Designing an antibody Fv against a transcription-repair-coupling factor domain

How can one antibody surface cover nonpolar side chains while accommodating the charges among them? This site mixed leucine, valine, methionine and tyrosine with several lysines, an arginine and acidic residues, and charged groups are costly to pull out of water without a partner. The target was a transcription-repair-coupling factor C-terminal domain-containing protein from Planctomycetota, possibly just one domain of it.

Target sequence: MLEDELNDLFGRICPEVQKLLELAEIRILASAAGMRAITLNGNDIVFSLEKDNSKKVIDIFAKAPGKLRIPDPLTAYIRLESKYLEPDTICAVLRKMLRKKG

Starting Fv: VH: QVQLVQSGAEVKKPGSSVKVSCKASGGTLLWSEVSWVRQAPGQGLEWMGRIFLILGKTNYAQKFQGRVTITADESTSTAYMELSSLRSEDTAVYYCASHTLMLSPDGQRSDIWGQGTMVTVSS VL: DIQMTQSPSSLSASVGDRVTITCRASQGVGKYLAWYQQKPGKAPKLLIYDASNLKTGVPSRFSGSGSGTDFTFTISSLQPEDIATYYCQQLFSDPDTFGGGTKVEIK

Backbone model:
């Protein structure tokens, strides 16, 4: 959608701009899901929530294997094995988790 | 919990192809690498290749490059391995195994194997 | 490709004996090494991952150690149910090569 508009106006975009568009999408999707921030702490992807959205977070992770940790109403974590802490993998995980099903 | 159920045993003629399925029940393969490992009668384990579903990325052992194709269907939670130009030395049990990128609830590495599929190549 | 040299190829020991199996990688694999047990007619079962981490539910008599190129798998007191073939596997780089296996039998 946004990528198509840029291609129409300026021609084919470079790989760096494509990555920026992917990160912008993640930010938009996270905000719509009620997340204030997404950070990486060691092996943990930390979701900081704007308000108690733990039920929505559980639903987002419904098919994700692994441990969803909710240490308080505004924080959720997932933990990845170290070999999967690559930027492309993290972005793909986040985009897939945060996009609405269906 | 998640189980991997493979398609049934097959008998094939030399020169043909076989496609083995590996279906996840009770979960999804989206968050997993699925590897294919074979074992000829009386022999050790041989890694053939894998698919990492979240990236759609495949990697094959050089020995099988050009003969093996590994695919997955996210909607059915099923991975497939197709081996072409079969020879008698391809007679083996073929396993799928999944390894999820996320740690299990107790912080353990996930390791789930299918039951194996016997493929016999004979004239 | 990273070759995994596993020794010995077979061994026979008495119940209660300490059993040691080694794996050597042709290149450093860090701690990305797993140990599997396989009984006849069954799929392999993960016992140890990341060289030394015991999978939940695996008896404490099993252990692993090492990093880089040299790895050791130990059964501190062999039991009759430990009759199986054991494999190491490196998970550092493709292809995820297995060792040749060690068949463990009871005298």
């Amino acid at each position: 959608m946004l990528e198509d508009e840029l291609n129409d106006l300026f021609g084919r975009i470079c790989p760096e701009v494509q990555k920026l568009l992917e990160l912008a999408e993640i930010r938009i999707l996270a905000s719509a899901a009620g997340m204030r921030a997404i950070t990486l702490n060691g092996n943990d992807i930390v979701f900081s929530l704007e308000k108690d959205n733990s039920k929505k977070v559980i639903d987002i992770f419904a098919k994700a294997p692994g441990k969803l940790r909710i240490p308080d109403p505004l924080t959720a974590y997932i933990r990845l094995e170290s070999k999967y802490l690559e930027p492309d993998t993290i972005c793909a995980v986040l985009r897939k988790m945060l996009r609405k099903k269906g | 919990q998640v189980q991997l159920v493979q398609s049934g045993a097959e008998v094939k003629k030399p020169g043909s192809s076989v496609k083995v399925s590996c279906k996840a029940s009770g979960g999804t393969l989206l968050w997993s690498e699925v590897s294919w490992v074979r074992q000829a009668p009386g022999q050790g384990l041989e890694w053939m290749g894998r698919i990492f579903l979240i990236l759609g990325k495949t990697n094959y052992a050089q020995k099988f490059q050009g003969r093996v194709t590994i695919t997955a269907d996210e909607s059915t939670s099923t991975a497939y391995m197709e081996l072409s130009s079969l020879r008698s030395e391809d007679t083996a049990v073929y396993y799928c195994a999944s390894h999820t990128l996320m740690l299990s609830p107790d912080g353990q590495r996930s390791d789930i194997w299918g039951q194996g599929t016997m493929v016999t190549v004979s004239s | 490709d990273i070759q995994m040299t596993q020794s010995p190829s077979s061994l026979s020991a008495s119940v209660g004996d300490r059993v040691t199996i080694t794996c050597r990688a042709s290149q450093g694999v860090g701690k990305y090494l797993a140990w599997y047990q396989q009984k006849p007619g069954k799929a392999p079962k993960l016992l140890i991952y990341d060289a030394s981490n015991l999978k939940t539910g695996v008896p404490s008599r099993f252990s692993g150690s090492g990093s880089g190129t040299d790895f050791t798998f130990t059964i501190s007191s062999l039991q009759p149910e430990d009759i199986a073939t054991y494999y190491c596997q490196q998970l550092f780089s493709d292809p995820d090569t297995f060792g040749g296996g060690t068949k463990v039998e009871i005298k």

All structures and outcomes here were computed, and none was checked by experiment. Binder residues carry H: for the heavy chain or L: for the light chain, and target residues have no prefix. Numbering runs sequentially along each chain and follows no antibody scheme. Each round made swaps in the baseline, the best design up to that point.

1. Tryptophan in place of H:Glu33 and glutamine in place of H:Phe52 were predicted to be severely damaging. The CDR-H1 glutamate had formed a salt bridge with Lys83 and a hydrogen bond to Tyr84, while the CDR-H2 phenylalanine lay against Tyr84 and Thr89. The variant could not be placed reliably on the target, perhaps because both partners of Tyr84 changed at once.

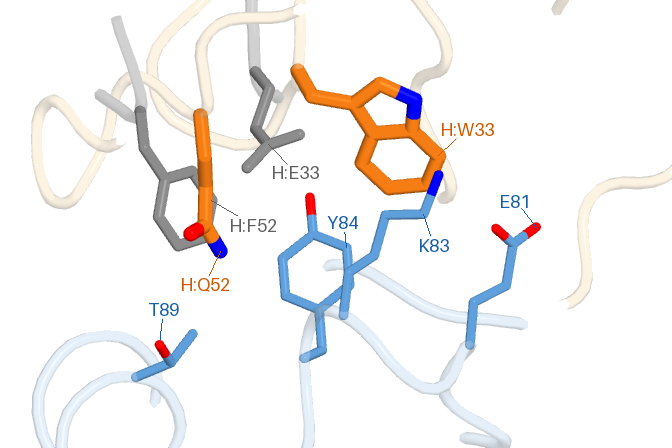
Tryptophan in place of H:Glu33 and glutamine in place of H:Phe52 near Lys83, Tyr84 and Thr89, with old side chains gray, new ones orange and target residues blue. Dashes in these pictures mark polar contacts in a single prediction; the text counts only contacts that most of the models share.

2. With glycine in place of H:Phe52 and glutamate in place of H:Leu103, the design ranked far lower. In CDR-H3, H:Leu103 had paired its backbone with that of Arg79 and rested against Arg79 and Glu81. No dependable complex emerged. Losing the ring and putting an acid near Glu81 were both plausible causes.

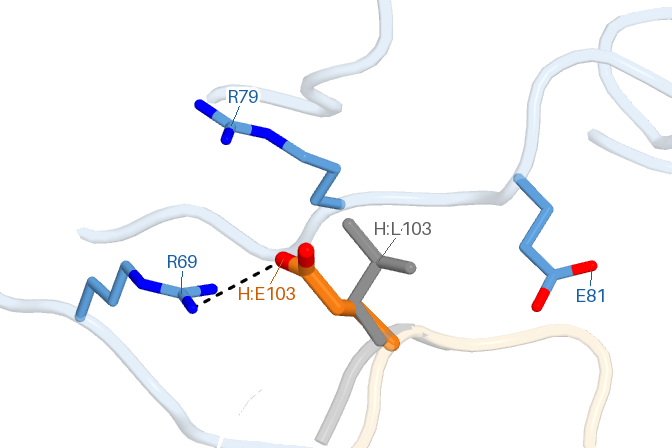
Glutamate in place of H:Leu103, with Arg69, Arg79 and Glu81.

3. Aspartate in place of H:Glu33 and valine in place of H:Ile54 were predicted to be tolerated. The shorter acid kept the hydrogen bond to Tyr84 but lost the Lys83 salt bridge. Valine still touched Ala92 but no longer reached Val93 or Lys96. Those lost contacts seemed dispensable here, but with nothing gained, the starting design remained the baseline.

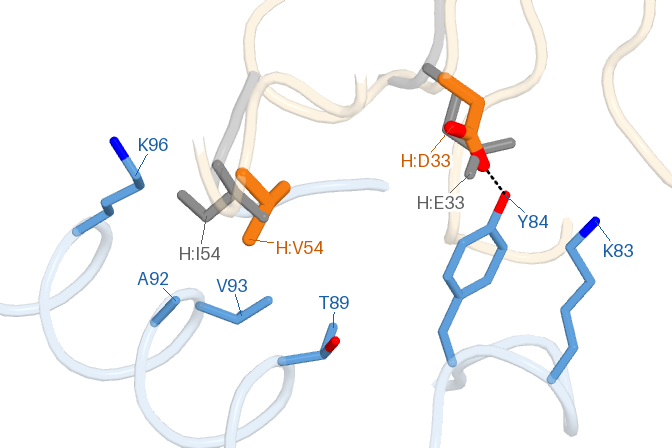
Valine in place of H:Ile54 and aspartate in place of H:Glu33, near Lys83, Tyr84, Ala92 and Val93.

4. Arginine in place of H:Thr100, threonine in place of H:Ser104 and valine in place of H:Pro105 underperformed in silico. These CDR-H3 positions had made little or no contact, and the variant had no trustworthy placement, so contacts did not explain the result. Replacing a proline may have altered the loop's shape.

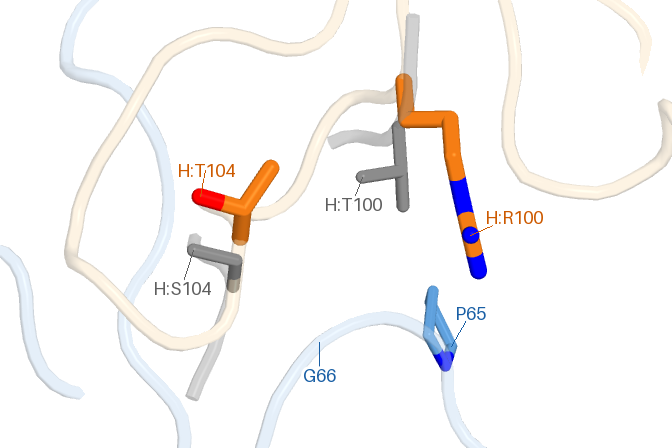
Arginine in place of H:Thr100 and threonine in place of H:Ser104, beside Pro65 and Gly66.

5. Tryptophan in place of H:Leu30 and histidine in place of H:Met102 left the ranking about level. Tryptophan leaned on Lys96 as leucine had. Methionine had nestled among Ala64, Pro65, Ile78 and Leu80, whereas histidine met only Pro65 and Gly66. A new contact between H:Leu101 and Pro65 may have partly compensated. Neither swap was kept.

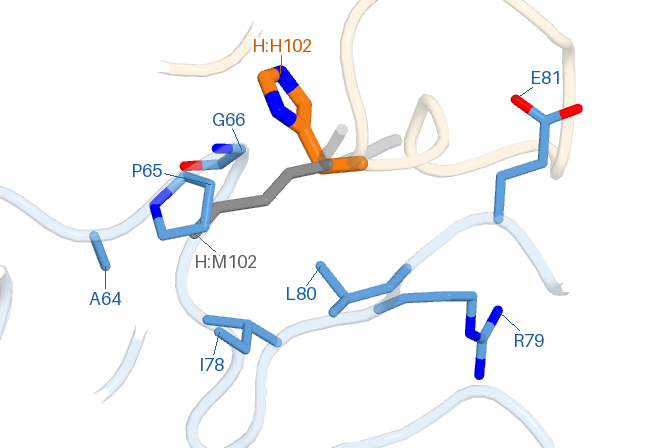
Histidine in place of H:Met102, with Ala64, Pro65, Gly66, Ile78 and Leu80.

6. Aspartate in place of H:Thr100 and phenylalanine in place of H:Met102 were together predicted to be advantageous. The ring retained Ala64, Ile78 and Leu80 and exchanged Pro65 for Val93, a reasonable fit to that nonpolar patch. The aspartate only grazed Glu81 and Tyr84, and H:His99 lost its hydrogen bond to Glu81. Neither swap could be credited alone, and both entered the baseline.

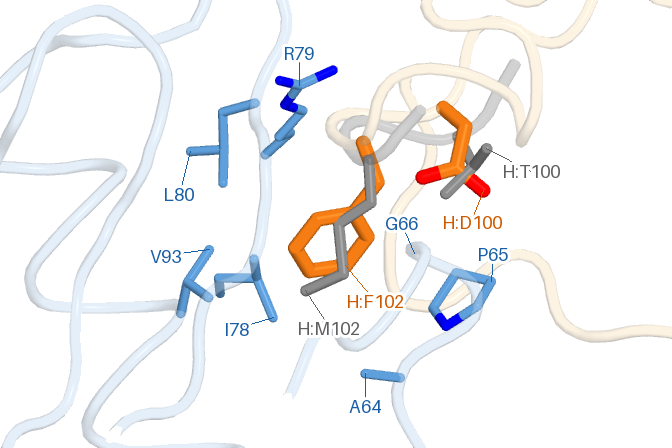
Phenylalanine in place of H:Met102 and aspartate in place of H:Thr100, near Ala64, Ile78, Leu80 and Val93.

7. A design with isoleucine in place of H:Leu30, valine in place of H:His99 and tyrosine in place of L:Asp96 ranked higher. Isoleucine preserved the Lys96 contact, and valine settled against Tyr84. In CDR-L3, where aspartate had only brushed Lys83, the tyrosine and the backbone of L:Leu91 now hydrogen-bonded to it. That lysine also no longer sat close to H:Arg50 and H:Arg109, so friendlier surroundings for its charge may have helped. All three swaps were carried forward.

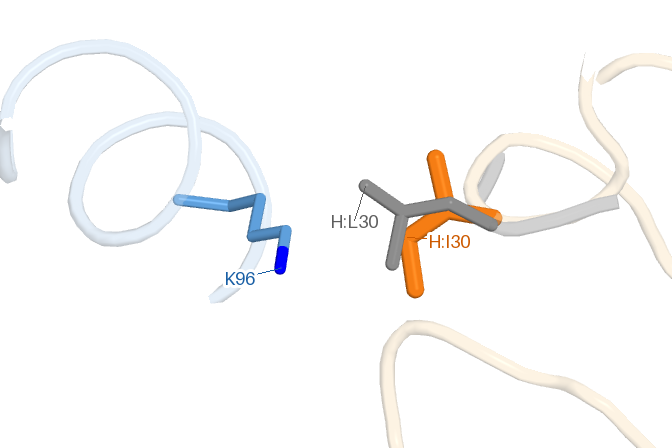
Isoleucine in place of H:Leu30, beside Lys96.

8. Arginine in place of H:Ile30, phenylalanine in place of H:Leu55 and tryptophan in place of H:Leu101 underperformed badly in silico, yielding no credible complex. H:Leu101 had fitted among Leu80, Tyr84 and Val93 while bonding to the Glu81 backbone, and tryptophan may have been too large there. Arginine could also have repelled Lys96, and the effect of replacing the leucine against Asp88 was unresolved.

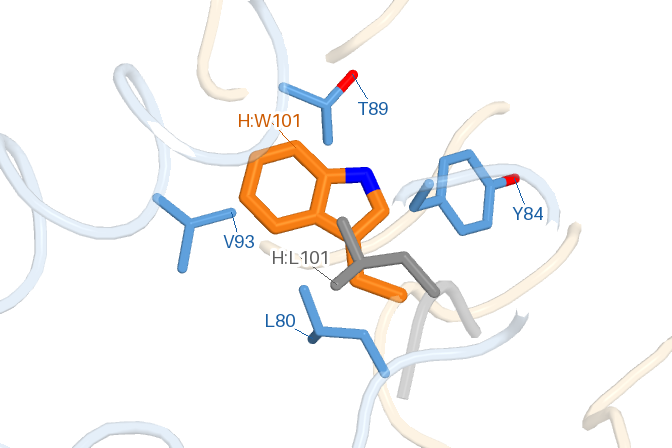
Tryptophan in place of H:Leu101, with Leu80, Tyr84, Thr89 and Val93.

9. The ranking fell with isoleucine in place of H:Leu55, leucine in place of H:Asp100 and glutamine in place of H:Arg109. In the current baseline, H:Asp100 formed a salt bridge with Lys67, which leucine traded for contact with Pro65. Isoleucine only skimmed Asp88, and the light chain's hydrogen bonds to Lys83 disappeared. These losses apparently outweighed the glutamine's new hydrogen bond to Glu81.

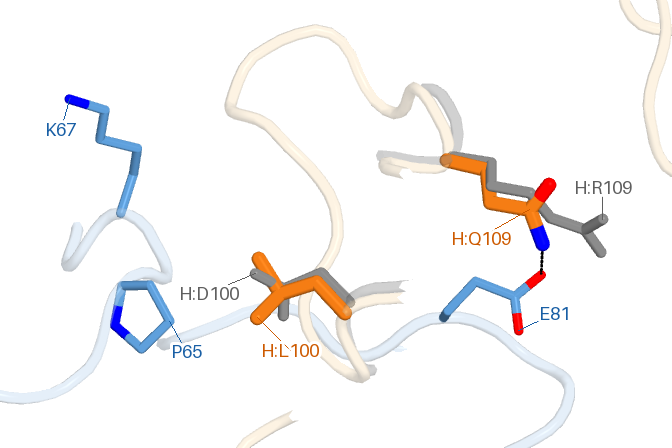
Leucine in place of H:Asp100 and glutamine in place of H:Arg109, near Pro65, Lys67 and Glu81.

10. Aspartate in place of H:Glu33, methionine in place of H:Phe102 and aspartate in place of L:Leu91 outperformed the baseline in silico. H:Asp33 held Tyr84 but released Lys83, which gained a salt bridge from L:Asp91 instead. Methionine gave up Leu80 and Val93, picked up Ala64 and bonded to Lys67 through its backbone, while H:Ser110 also bonded to that lysine. Better pairing of the two lysines was a plausible explanation, and all three swaps joined the baseline.

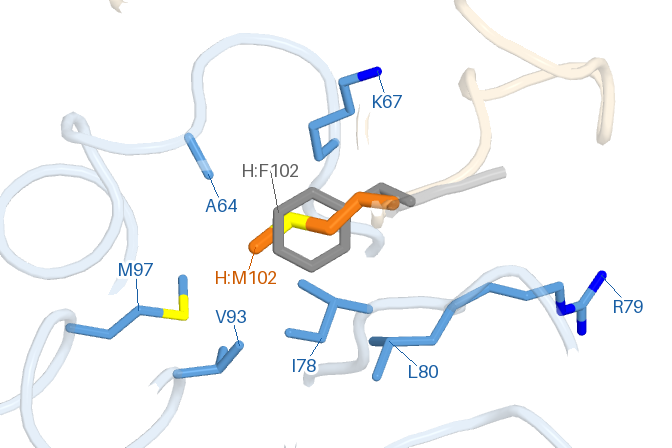
Methionine in place of H:Phe102, among Ala64, Lys67, Ile78, Leu80 and Met97.

11. Glutamine in place of H:Phe52, glutamate in place of H:Ile54 and glutamine in place of H:Leu101 were predicted to be highly damaging. Between them, the original residues had covered Leu80, Tyr84, Thr89, Ala92, Val93 and Lys96. The variant found no convincing position, probably because polar replacements suited this largely nonpolar surface poorly.

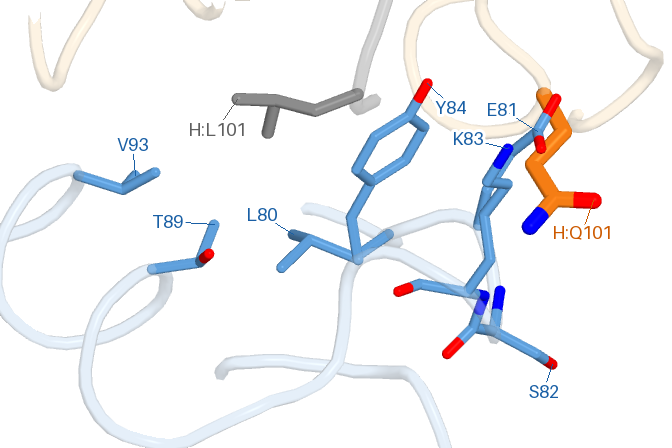
Glutamine in place of H:Leu101, overlaid on the baseline's pose near Leu80, Glu81, Tyr84 and Val93.

12. Leucine in place of H:Ile54 and isoleucine in place of L:Val29 ranked about even with the baseline. Leucine touched Ala92, Val93 and Lys96 just as its isomer had, and the CDR-L1 position made no lasting contact in either form. These conservative swaps were not retained.

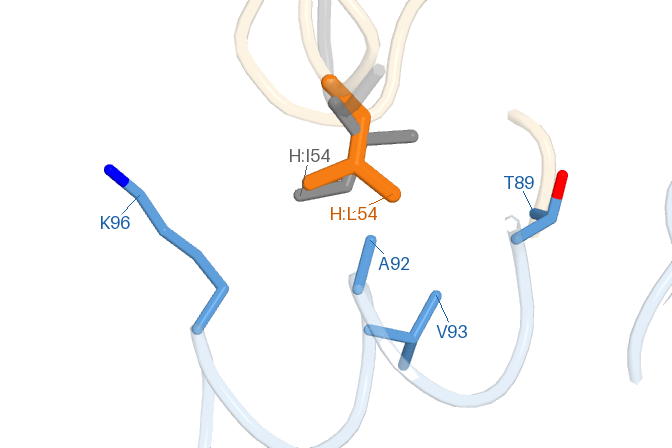
Leucine in place of H:Ile54, with Ala92, Val93 and Lys96.

13. With phenylalanine in place of H:Asp33, histidine in place of H:Phe52 and glutamate in place of L:Tyr32, the design ranked much lower. Phenylalanine touched Tyr84 but could not supply the acid's hydrogen bond, and histidine bonded to Thr89 but left Tyr84. The glutamate gained a salt bridge with Lys83, while L:Tyr96 lost its bond there. The extra ion pair seemingly could not offset a poorer fit around Tyr84.

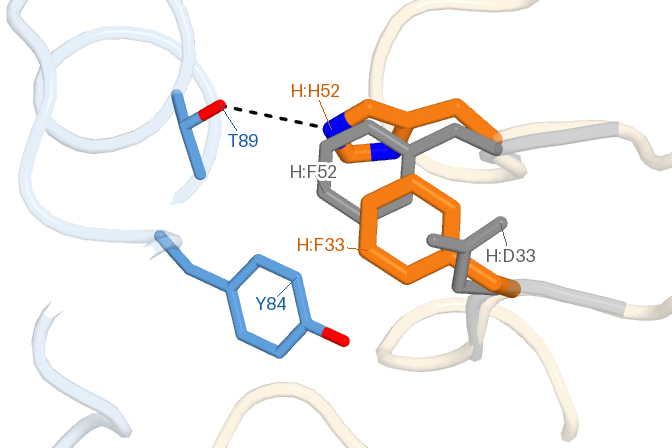
Histidine in place of H:Phe52 and phenylalanine in place of H:Asp33, beside Tyr84 and Thr89.

14. Tyrosine in place of H:Trp31, proline in place of H:Leu55 and threonine in place of H:Val99 underperformed sharply in silico, with no reliable structure of the complex. The tryptophan had spanned Ala64, Val93, Lys96 and Met97 and hydrogen-bonded to the Lys63 backbone. A smaller ring might not have done both jobs, although proline could equally have distorted CDR-H2.

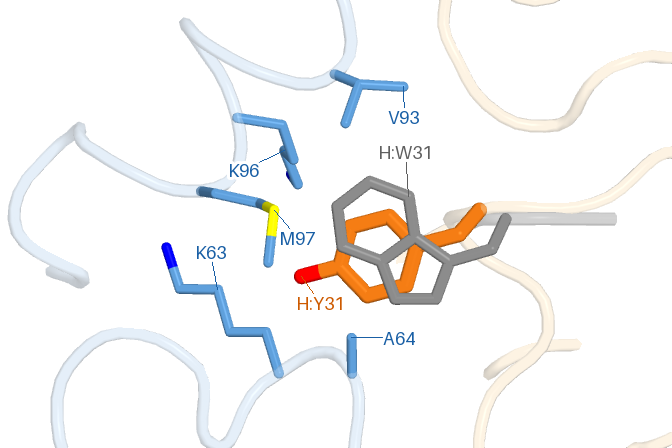
Tyrosine in place of H:Trp31, overlaid on the baseline's pose near Lys63, Ala64, Val93, Lys96 and Met97.

15. Tryptophan in place of H:Asp33, histidine in place of H:Leu55 and leucine in place of H:Met102 were predicted to be strongly damaging. Tryptophan lay against Tyr84 without a hydrogen bond, and H:Phe52 lost contact with that tyrosine, which suggested crowding. Histidine left Asp88. Leucine kept Lys67 and reached Leu80 but missed Ala64, Ile78 and Met97, so the blame may have been shared.

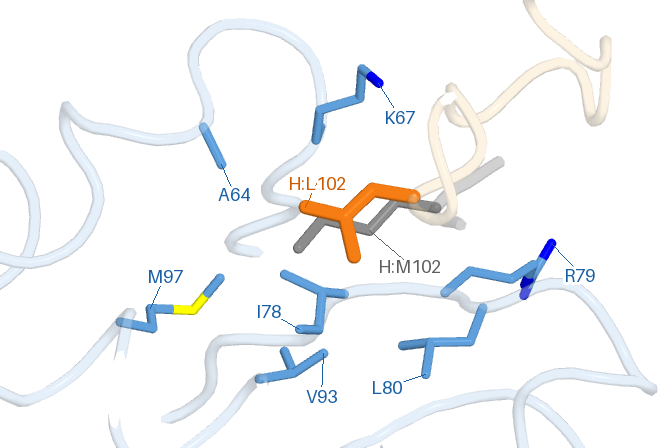
Leucine in place of H:Met102, with Ala64, Lys67, Ile78, Leu80 and Met97.

16. A variant with histidine in place of H:Val99, glutamate in place of H:Asp100 and glutamine in place of H:Met102 ranked lower. Histidine bonded to Glu81, and glutamate preserved the Lys67 salt bridge. The likelier costs lay elsewhere: glutamine lost Ala64, Ile78, Met97 and the backbone bond to Lys67, H:Ser110 let go of that lysine, and the salt bridge between H:Arg109 and Glu81 broke.

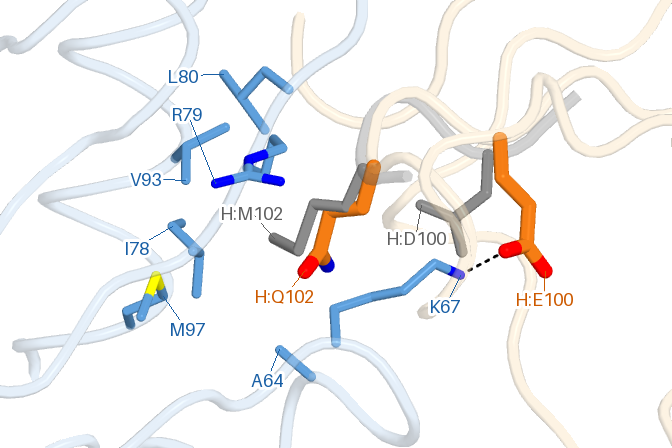
Glutamine in place of H:Met102 and glutamate in place of H:Asp100, near Ala64, Lys67, Ile78 and Leu80.

17. Glycine in place of H:Thr28 and threonine in place of H:Asp100 underperformed in silico. Glycine removed only a glancing contact with Lys63, though it may have loosened CDR-H1. The new threonine rested on Pro65, and Lys67 lost its salt bridge along with the hydrogen bonds from H:Met102 and H:Ser110. As in round 9, this suggested, without isolating it, a benefit from the acid.

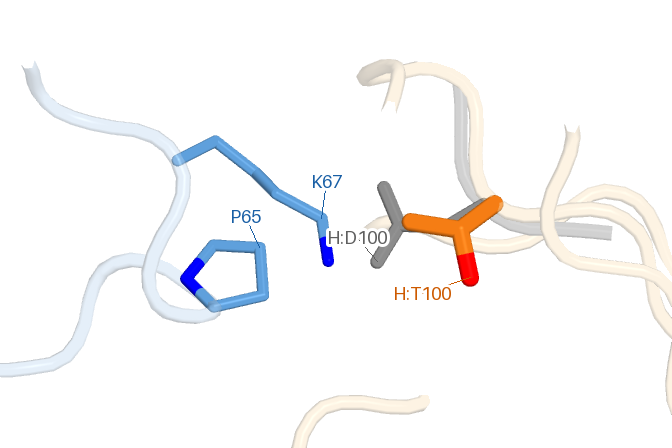
Threonine in place of H:Asp100, beside Pro65 and Lys67.

The best design overall came from round 10. It ranked far higher than the start, and its interface was predicted with confidence. It carried H:Ile30, H:Asp33, H:Val99, H:Asp100, L:Asp91 and L:Tyr96, with H:Met102 restored to its starting identity.

Final Fv: VH: QVQLVQSGAEVKKPGSSVKVSCKASGGTLIWSDVSWVRQAPGQGLEWMGRIFLILGKTNYAQKFQGRVTITADESTSTAYMELSSLRSEDTAVYYCASVDLMLSPDGQRSDIWGQGTMVTVSS VL: DIQMTQSPSSLSASVGDRVTITCRASQGVGKYLAWYQQKPGKAPKLLIYDASNLKTGVPSRFSGSGSGTDFTFTISSLQPEDIATYYCQQDFSDPYTFGGGTKVEIK

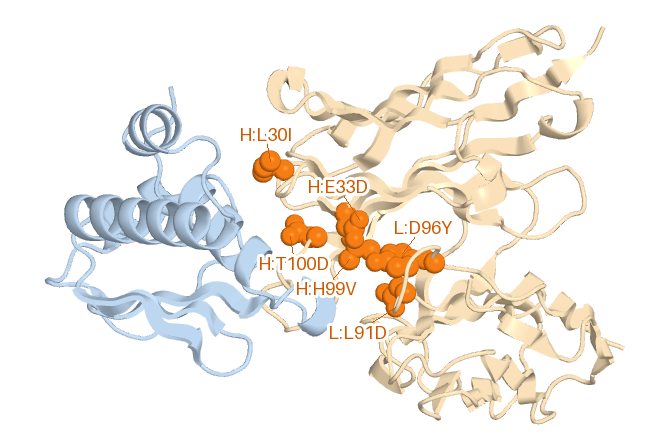
The whole final complex, with the target pale blue, the binder pale orange and side chains that differ from the start as orange spheres.

The predictions favored a nonpolar heavy-chain core, with H:Trp31 over Val93 and Met97, H:Phe52 against Tyr84, and H:Leu101 among Leu80, Tyr84 and Val93. Backbone hydrogen bonds from H:Leu101 and H:Leu103 tied CDR-H3 to Glu81 and Arg79. Isoleucine, leucine or valine served at H:54. Methionine and phenylalanine at H:102 each appeared in an improved design, and histidine was tolerated.

Around that core, the predictions favored partners for the target's polar groups: an acid at H:33 for Tyr84, H:Asp100 and H:Ser110 for Lys67, and L:Asp91 and L:Tyr96 for Lys83. H:Arg109 paired with Glu81, and the framework residue H:Glu74 with Lys96. They disfavored designs that put an aromatic ring at H:33, removed the acid at H:100, or replaced H:Trp31, H:Phe52 or H:Leu101, although each of those swaps was tried only alongside others.